Side-chain changes in an antibody designed against alpha-ribazole phosphatase

The starting design was an antibody Fv modelled with loops from both its heavy chain (HC) and light chain (LC) resting against alpha-ribazole phosphatase from Enterobacterales. All structures and binding outcomes here were computed, and none was measured.

Target sequence: MRLFLVRHGQTEANLSGVFCGTTDVHLTEIGVAQARQVADWLKDIDFTSAACSGLARAKQTADIVLQSHALTAVPDTTLNEMHFGDWEMRHHRDLQREDAENWAAWVADWQHARPTAGESFPEFSMRIERAAQALLTQNNVQGNHLWVAHQGALSLLLAKLLAMPAAAMWHFHFEQGTYSVLDIQDGCVTLRAFNQRTSWQLESRE

Starting design: VH: EVTLKESGPALVKPTQTLTLTCTFSGFVLNKYGIEDGWIRQPPGKALEWLANINRDDIKHYNPSLKNRLTISKDTSKNQVVLTMTNMDPVDTATYYCARAQFGTFYVWGQGTMVTVSS VL: DIQMTQSPSSLSASVGDRVTITCLASEDIYGDVAWYQQKPGKAPKLLIYAADNLQSGVPSRFSGSGSGTDYTLTISSLQPEDFATYYCQQYRYDTYTFGGGTKVEIK

This is the structural model for those sequences.
Amino acid sequence: MRLFLVRHGQTEANLSGVFCGTTDVHLTEIGVAQARQVADWLKDIDFTSAACSGLARAKQTADIVLQSHALTAVPDTTLNEMHFGDWEMRHHRDLQREDAENWAAWVADWQHARPTAGESFPEFSMRIERAAQALLTQNNVQGNHLWVAHQGALSLLLAKLLAMPAAAMWHFHFEQGTYSVLDIQDGCVTLRAFNQRTSWQLESRE
Amino acid sequence: EVTLKESGPALVKPTQTLTLTCTFSGFVLNKYGIEDGWIRQPPGKALEWLANINRDDIKHYNPSLKNRLTISKDTSKNQVVLTMTNMDPVDTATYYCARAQFGTFYVWGQGTMVTVSS
Amino acid sequence: DIQMTQSPSSLSASVGDRVTITCLASEDIYGDVAWYQQKPGKAPKLLIYAADNLQSGVPSRFSGSGSGTDYTLTISSLQPEDFATYYCQQYRYDTYTFGGGTKVEIK
């Protein structure tokens, strides 16, 4: 199968620099324009299926990307961003004082910490692992597939699909207004393109 | 360890546009809260912040200089670019690029001298 | 826009002296203050973040304190390598402001 990964467009939370996990913010006008750019680059791709996270910003992005397609993305909550609990919609400078102990613990060891009343990284990692395993264990799946999600979810998914440690997710920054491409065949994953800003070429001749 | 290098020293004439590039090299460990920015320092004077850009292309500018500044990324060259229009002799300064995490500039370039004279 | 008023603008001190530098913000910045050291011809170096947290590799003779609008950098026992210019910086909002600097000179 060929999997197209798209990060949702810009939101108000991105502009204000706050933690945003499951808080259901919407795309800005720039976020909509970013999704339209991706839609134009992928308009000639025949998608067999599409999925998005259950969050509004991902659904909005997916609807725009698929606007010229006879296909609607199916919501999948395993693709949701990490739930930040009491940190949702708060800036790190406020958390440093108002939740100092848990902030310090998270900065020291993010892989084992939990944002207050939120999802721990191990819990987040386990549900992204389920999404990765669903892709790796699929048999005889052909065609092009679209997944629309979030920076944390996509970067961790990519690390897991490439059999890398979870910390490798920091090496994968998914840019808004771009798409990335994976080939998955018999459990073998190849990163074909990352953060593309051009129409996808249907043919690559060697 | 990440290192930063500004484009070489510049001599510009009044009213001209300054373009500076900051080239990043080396390993970056933790990327949460990362911003890249520009700060200048006139000879013998204080530091003045100019602009920042984050990983998501969110940009912030010094309000007194906002109409003259543009910050952008060139990811193909691993660069951050500052453009400053309508240069004046008072803009003569050392220009630094720097990387911030959580609002504090923890690594700096060596700086590049920009001289504005007729 | 937040103004940072740094004082004194310069001071003379001897090795071993206790040195205190102050920054006054024009409004509450909730401890979002950094302190930098700059030697002649060199880029600034981060010393303190979040008002009172020591940056890794910075000697323990440096300390920060304060709250609200009033913040202080202290050098408990001045060393020869500490003769430099010091800057405070606020980062409370989406714009950043530096203080005017304090030059610490040898007496």
């Amino acid at each position: 199968m060929r999997l197209f990964l798209v990060r949702h467009g810009q939101t108000e939370a991105n502009l204000s620099g706050v933690f945003c996990g499951t808080t259901d913010v919407h795309l800005t006008e720039i976020g909509v324009a970013q999704a339209r750019q991706v839609a134009d680059w992928l308009k000639d791709i025949d998608f067999t299926s599409a999925a998005c996270s259950g969050l509004a910003r991902a659904k909005q992005t997916a609807d725009i990307v698929l606007q010229s397609h006879a296909l609607t993305a199916v919501p999948d909550t395993t693709l949701n961003e990490m739930h930040f609990g009491d940190w949702e919609m708060r800036h790190h400078r406020d958390l440093q004082r108002e939740d100092a102990e848990n902030w310090a613990a998270w900065v020291a060891d993010w892989q084992h910490a939990r944002p207050t009343a939120g999802e721990s990284f191990p819990e987040f990692s386990m549900r992204i692992e389920r999404a990765a395993q669903a892709l790796l264990t699929q048999n005889n799946v052909q065609g092009n597939h679209l997944w629309v999600a979030h920076q944390g979810a996509l970067s961790l998914l990519l690390a897991k699909l490439l059999a890398m440690p979870a910390a490798a997710m920091w090496h994968f920054h998914f840019e808004q207004g771009t798409y990335s491409v994976l080939d998955i065949q018999d459990g073998c994953v190849t990163l074909r393109a990352f953060n593309q800003r051009t129409s996808w070429q249907l043919e690559s001749r060697e | 360890e990440v290192t930063l290098k500004e484009s070489g020293p510049a001599l510009v004439k009044p009213t001209q546009t300054l373009t500076l590039t900051c080239t990043f090299s080396g390993f970056v460990l933790n990327k949460y809260g990362i911003e890249d920015g520009w700060i200048r320092q006139p000879p013998g004077k204080a530091l003045e912040w100019l602009a920042n850009i984050n990983r998501d292309d969110i940009k912030h500018y010094n309000p007194s200089l906002k109409n003259r500044l543009t910050i952008s990324k060139d990811t193909s060259k691993n660069q951050v670019v500052l453009t400053m229009t309508n240069m004046d002799p008072v803009d003569t300064a050392t220009y630094y690029c720097a990387r911030a995490q959580f609002g504090t500039f923890y690594v700096w370039g060596q700086g590049t001298m920009v001289t504005v004279s007729s | 826009d937040i103004q940072m008023t740094q004082s004194p603008s310069s001071l003379s001190a001897s090795v071993g002296d206790r040195v205190t530098i102050t920054c006054l913000a024009s409004e509450d910045i909730y401890g979002d203050v950094a302190w930098y050291q700059q030697k002649p011809g060199k880029a600034p170096k981060l010393l303190i973040y979040a008002a009172d947290n020591l940056q890794s590799g910075v000697p323990s003779r440096f300390s920060g304190s304060g709250s609200g609008t009033d913040y202080t950098l202290t050098i408990s026992s001045l060393q020869p390598e500490d003769f430099a210019t010091y800057y405070c910086q606020q980062y409370r909002y989406d714009t950043y402001t530096f203080g005017g600097g304090t030059k610490v000179e040898i007496k």

Residues are numbered sequentially along each chain, not by an antibody scheme. HC Phe27, Lys31 and Tyr32 covered a patch formed by target Trp106, Trp170 and His171, while HC Phe102 lay against target His92 and Trp103. HC Arg55 hydrogen-bonded to target His173, and HC Asp56 formed a salt bridge with target Arg7. LC Tyr30, Asp32 and Arg92 faced a charged helix carrying target Arg93, Asp94 and Arg97. Each design below was compared with its parent sequence, the best one up to that point.

The first change, LC Asp32Ser, replaced an aspartate that lay against target Arg93 and formed a salt bridge with target Arg97. Versus the starting design, it was predicted to bind far better, and it was carried forward. The serine only grazed Arg93, but HC Phe102 gained a backbone hydrogen bond to target His92 and contact with target Trp106, and LC Ala50 met target Gln96. A smaller side chain probably let neighbouring loops settle closer, outweighing the lost salt bridge.

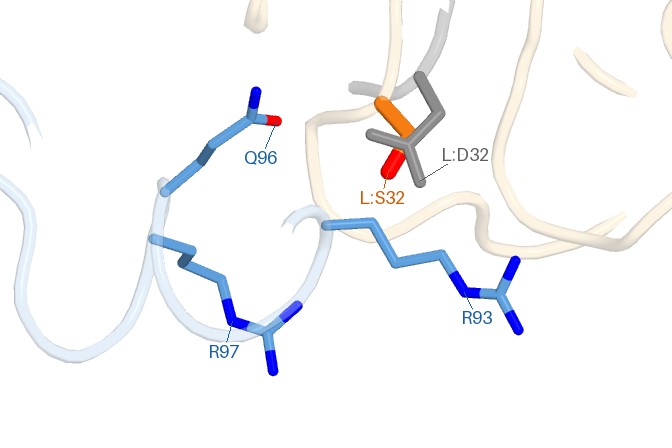
LC Asp32Ser, with the old side chain in gray, the new one in orange, and target Arg93, Gln96 and Arg97 in blue. Dashes in these pictures mark polar contacts in a single prediction; some don't hold up in repeat predictions, and the text doesn't count them.

LC Tyr91Phe removed the hydroxyl from a tyrosine that hydrogen-bonded to target Gln96. The change was expected to make the antibody a looser binder than the parent sequence, so tyrosine stayed. Phenylalanine leaned on target Arg93 and made a backbone hydrogen bond to it, while HC Phe102 gained one to Gln96. These apparently did not compensate for the tyrosine's polar contact.

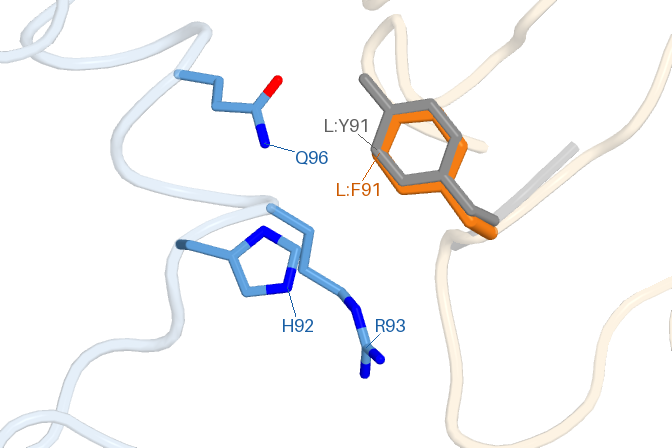
LC Tyr91Phe beside target His92, Arg93 and Gln96.

LC Ala50Gly took away a methyl group that rested on target Gln96. In this binder it impaired predicted binding and was dropped. Glycine hardly reached Gln96, and contacts were also lost between HC Phe102 and target Trp106 and between LC Tyr30 and target Arg97. Even a methyl group may help seat an interface, and glycine's flexibility could have added to the cost.

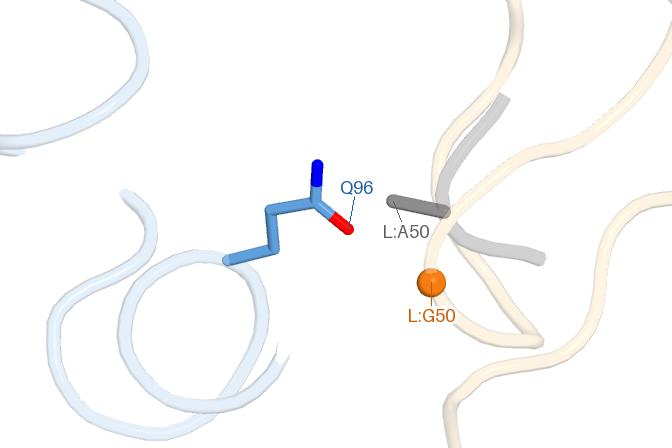
LC Ala50Gly beside target Gln96.

LC Tyr30Leu replaced a residue that lay along target Arg97 and made a backbone hydrogen bond to it. The modelled interface was about as favorable as that of the parent sequence, which was retained. Leucine kept the packing but lost the hydrogen bond, suggesting that neither that bond nor an aromatic ring was essential.

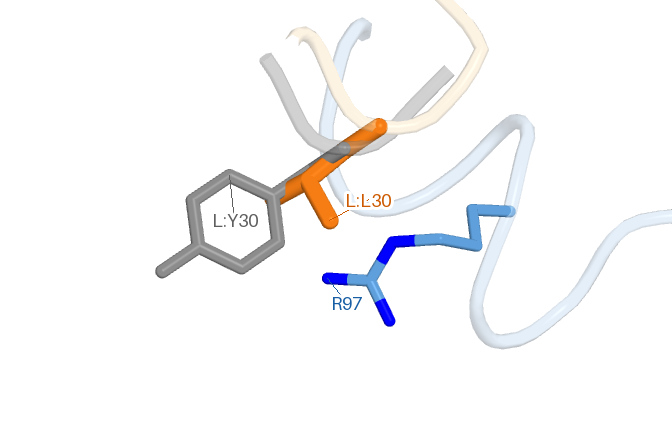
LC Tyr30Leu beside target Arg97.

LC Arg92Gly removed an arginine that formed a salt bridge with target Asp94 and a backbone hydrogen bond to target Arg93, while sitting near the positive charges of target Arg93 and Arg97. This design was predicted to bind worse than the parent sequence and was set aside. The backbone bond survived, and LC Ser32 and Tyr91 gained contacts with target Gln96. The salt bridge was probably worth more than relief from the like charges, though glycine may also have loosened the loop.

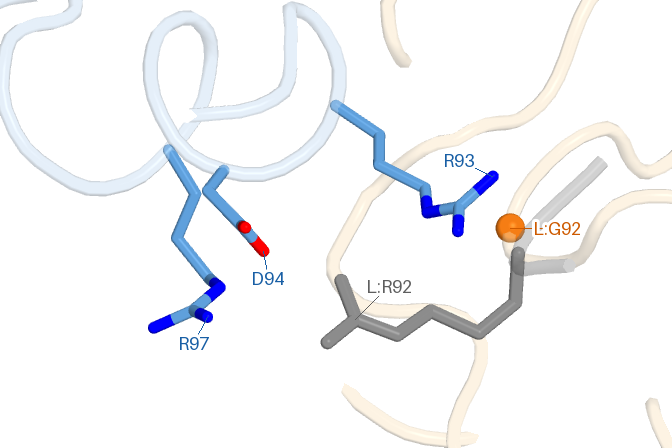
LC Arg92Gly with target Arg93, Asp94 and Arg97.

LC Ser32Arg put a long, positive side chain where serine had just brushed target Arg93. It was expected to make a far looser binder and was not kept. The complex could not be modelled with confidence, so the new contacts were unknown. Crowding and repulsion from target Arg93 and Arg97 were plausible causes.

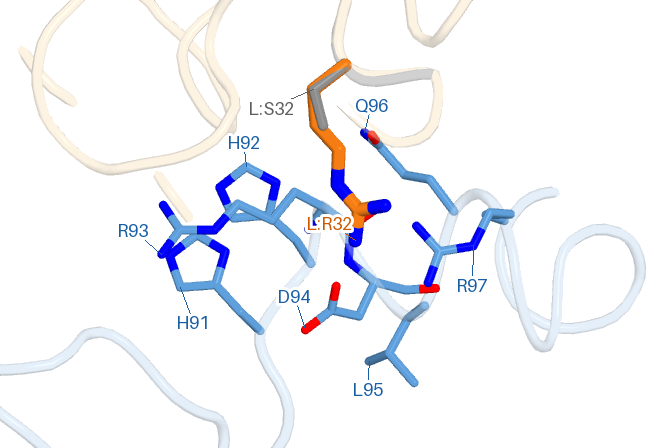
LC Ser32Arg laid onto the parent's pose, with target residues His91 through Arg97.

LC Tyr30Phe removed the hydroxyl from the ring lying along target Arg97. It had essentially no effect on computed binding, and the parent sequence stood. Both the packing and the backbone hydrogen bond remained, so this hydroxyl, unlike that of LC Tyr91, seemed dispensable.

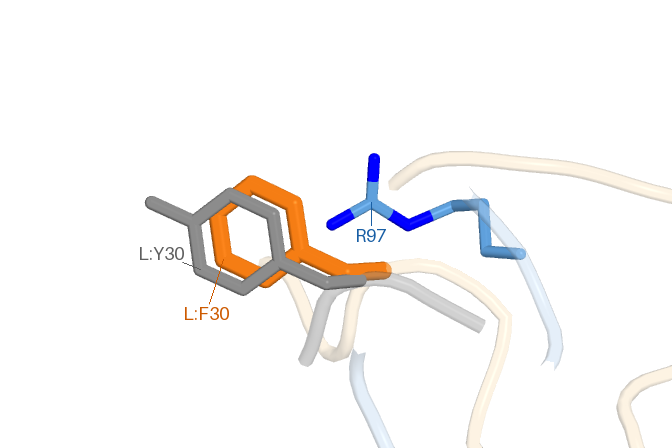
LC Tyr30Phe beside target Arg97.

HC Arg55Leu replaced an arginine that touched target Trp170 and His173, hydrogen-bonding to the latter through both side chain and backbone. The predicted interface was better than the parent's, and this design became the parent sequence. Leucine kept the backbone bond and the packing with His173, and HC Ile58 came against target Leu15. A compact, uncharged side chain may have suited this site because it is cheaper to remove from water and hold still than arginine.

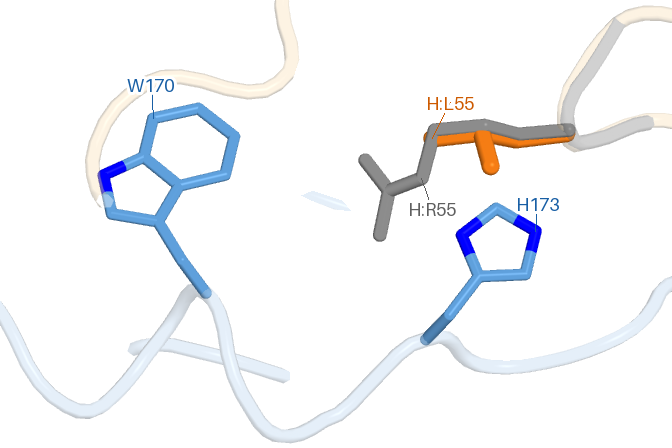
HC Arg55Leu with target Trp170 and His173.

HC Tyr32Ile changed a ring nestled among target Phe84, Trp106 and Trp170. The design was predicted to bind about as well as the parent sequence, and tyrosine was retained. Isoleucine touched both tryptophans and exchanged Phe84 for target Phe19. This aromatic patch appeared to accept more than one hydrophobic shape.

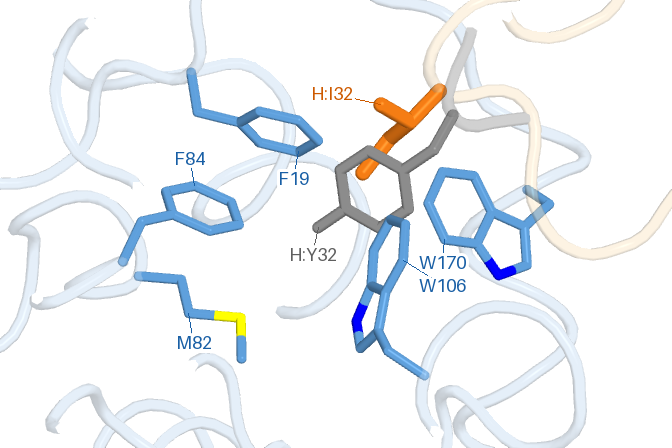
HC Tyr32Ile among target Phe19, Met82, Phe84, Trp106 and Trp170.

HC Leu55Phe enlarged the side chain resting on target His173. By prediction it made the antibody a much looser binder, so leucine stayed. Phenylalanine preserved the backbone hydrogen bond but lost the packing against His173. Hydrophobicity alone was apparently insufficient, and the rigid ring probably could not fit where leucine did.

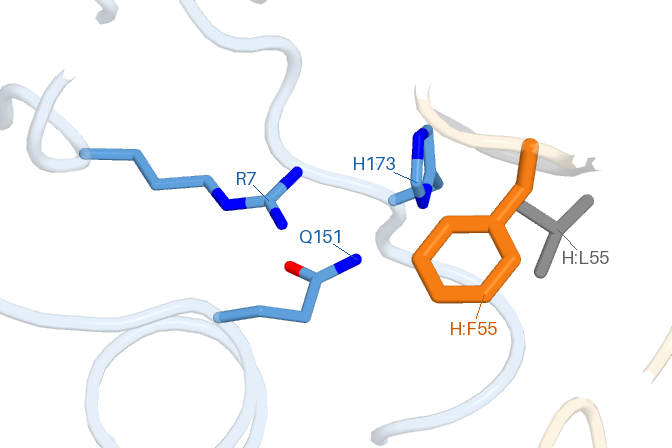
HC Leu55Phe with target Arg7, Gln151 and His173.

LC Tyr30Lys exchanged the ring against target Arg97 for a flexible, positive side chain. Introduced into the parent sequence, it improved predicted binding and was carried forward. Lysine made only glancing contact with Arg97. The contacts did not explain the gain, which charge alone would have argued against.

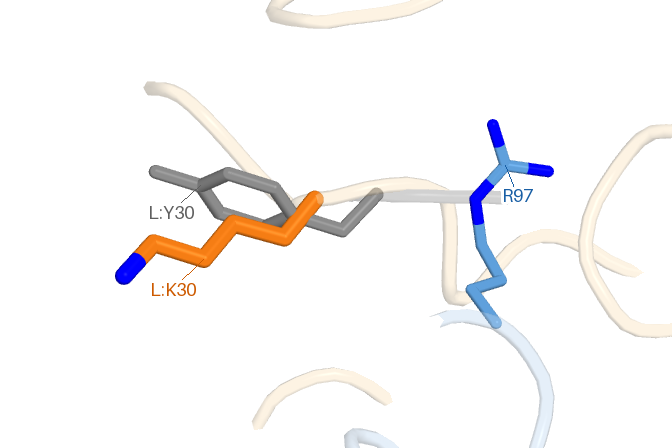
LC Tyr30Lys beside target Arg97.

LC Ser32Met/Tyr49Ala/Tyr93Phe combined three changes. LC Ser32 had lightly touched target Arg93, the framework residue LC Tyr49 had grazed target Gln96, and LC Tyr93 had made a backbone hydrogen bond to target Arg93. The computed interface was far worse than that of the parent sequence, and none of the changes was kept. Methionine pressed against Arg93, alanine had no stable contact, and phenylalanine kept the backbone bond. LC Ala50 lost its packing with Gln96, as did LC Arg92 with Arg93. Bulk at LC position 32 would fit the earlier results as a cause, but this design did not isolate it.

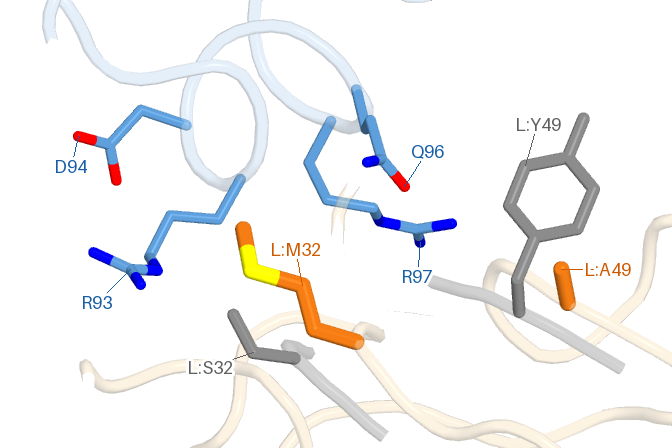
LC Ser32Met/Tyr49Ala with target Arg93, Asp94, Gln96 and Arg97.

The next design joined HC Leu29Pro/His60Phe with LC Tyr93Thr. HC Leu29 and LC Tyr93 had made backbone hydrogen bonds to target Trp170 and Arg93, respectively, while HC His60 had no consistent target contact. It was predicted to bind about as well as the parent sequence and was not adopted. Proline kept the bond to Trp170, phenylalanine found no lasting partner, and threonine scarcely reached Arg93. The changes may each have been neutral, or their effects may have cancelled.

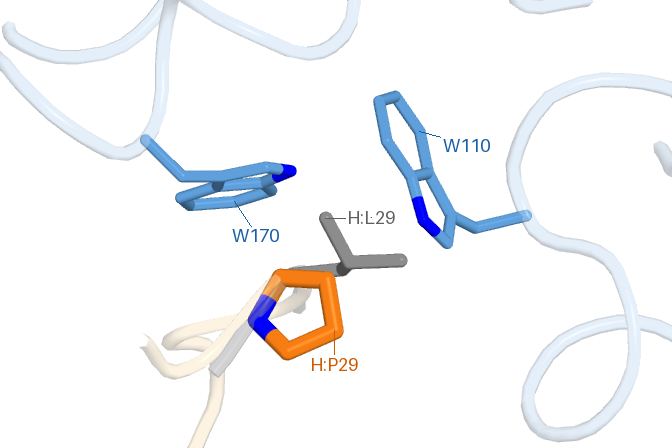
HC Leu29Pro with target Trp110 and Trp170.

Another design joined HC Leu29Pro/Asp57His with LC Tyr93Thr, altering the same two backbone-bonded residues and an aspartate with no regular target contact. The combination was expected to make a tighter binder, and all three changes entered the parent sequence. Proline and threonine behaved as before, histidine hydrogen-bonded to target Glu175, and LC Arg92 came near the like charge of target Arg93. Comparison with the preceding design pointed to HC Asp57His, perhaps because it removed a negative charge near Glu175, although the two designs also differed at HC position 60.

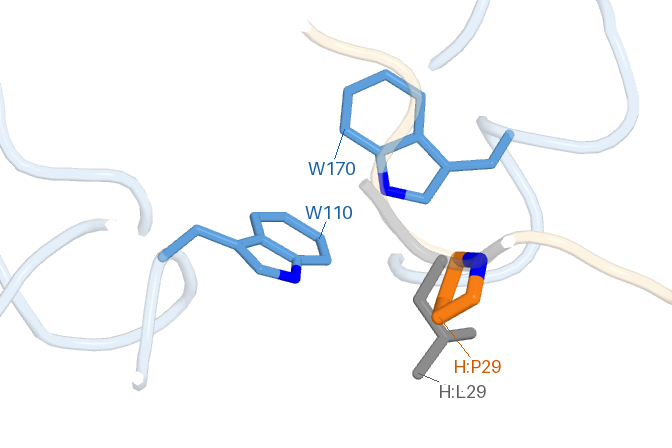
HC Leu29Pro in this design, with target Trp110 and Trp170.

HC His57Asn replaced the histidine bonded to target Glu175. It left predicted binding about the same, and histidine was retained. Asparagine made no persistent target contact, suggesting that the hydrogen bond mattered less than the absence of aspartate's charge.

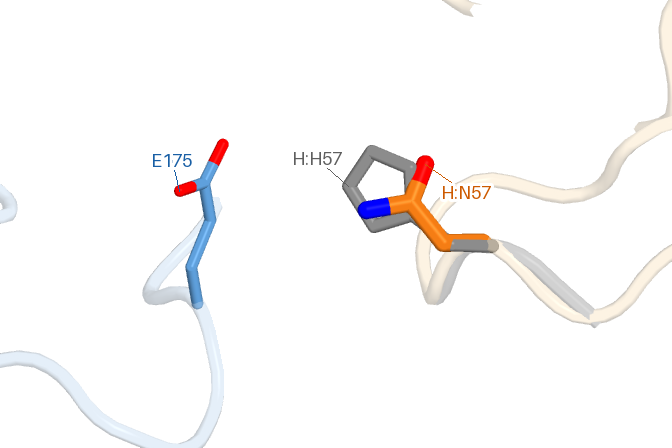
HC His57Asn beside target Glu175.

The best design overall carried HC Leu29Pro/Arg55Leu/Asp57His and LC Tyr30Lys/Asp32Ser/Tyr93Thr. It was predicted to bind far better than the starting design, and its interface was modelled with confidence.

Final design: VH: EVTLKESGPALVKPTQTLTLTCTFSGFVPNKYGIEDGWIRQPPGKALEWLANINLDHIKHYNPSLKNRLTISKDTSKNQVVLTMTNMDPVDTATYYCARAQFGTFYVWGQGTMVTVSS VL: DIQMTQSPSSLSASVGDRVTITCLASEDIKGSVAWYQQKPGKAPKLLIYAADNLQSGVPSRFSGSGSGTDYTLTISSLQPEDFATYYCQQYRTDTYTFGGGTKVEIK

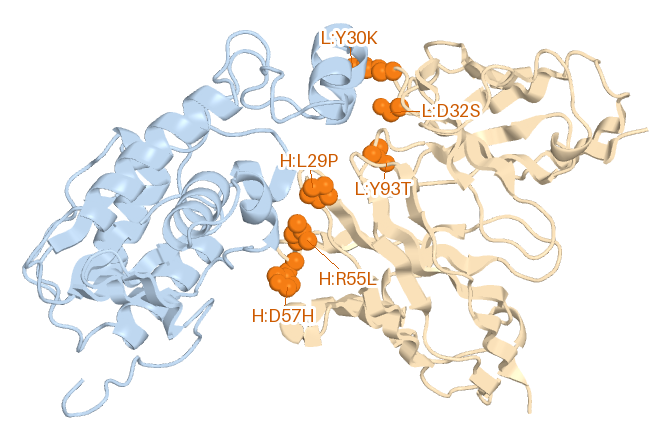
The whole final complex, with the target in pale blue, the binder in pale orange, and side chains that differ from the start as orange spheres.

Against this target, the predictions favored hydrophobic cover for its aromatic surface, with HC Phe27, Lys31 and Tyr32 around target Trp170 and HC Phe102 against target His92, Trp103 and Trp106. Isoleucine served about equally at HC position 32. Beside target His173, they preferred leucine at HC position 55 to arginine and especially to phenylalanine. HC Asp56 paired with target Arg7, though it was never varied, while HC position 57 seemed best uncharged, as histidine or asparagine.

Along the target's charged helix, the predictions favored a small serine at LC position 32, LC Ala50 and Tyr91 against target Gln96, and LC Arg92 paired with target Asp94. Lysine did best among the residues tried at LC position 30, for unclear reasons. They argued against bulk or charge at LC position 32, glycine at LC positions 50 and 92, and loss of the hydroxyl at LC position 91.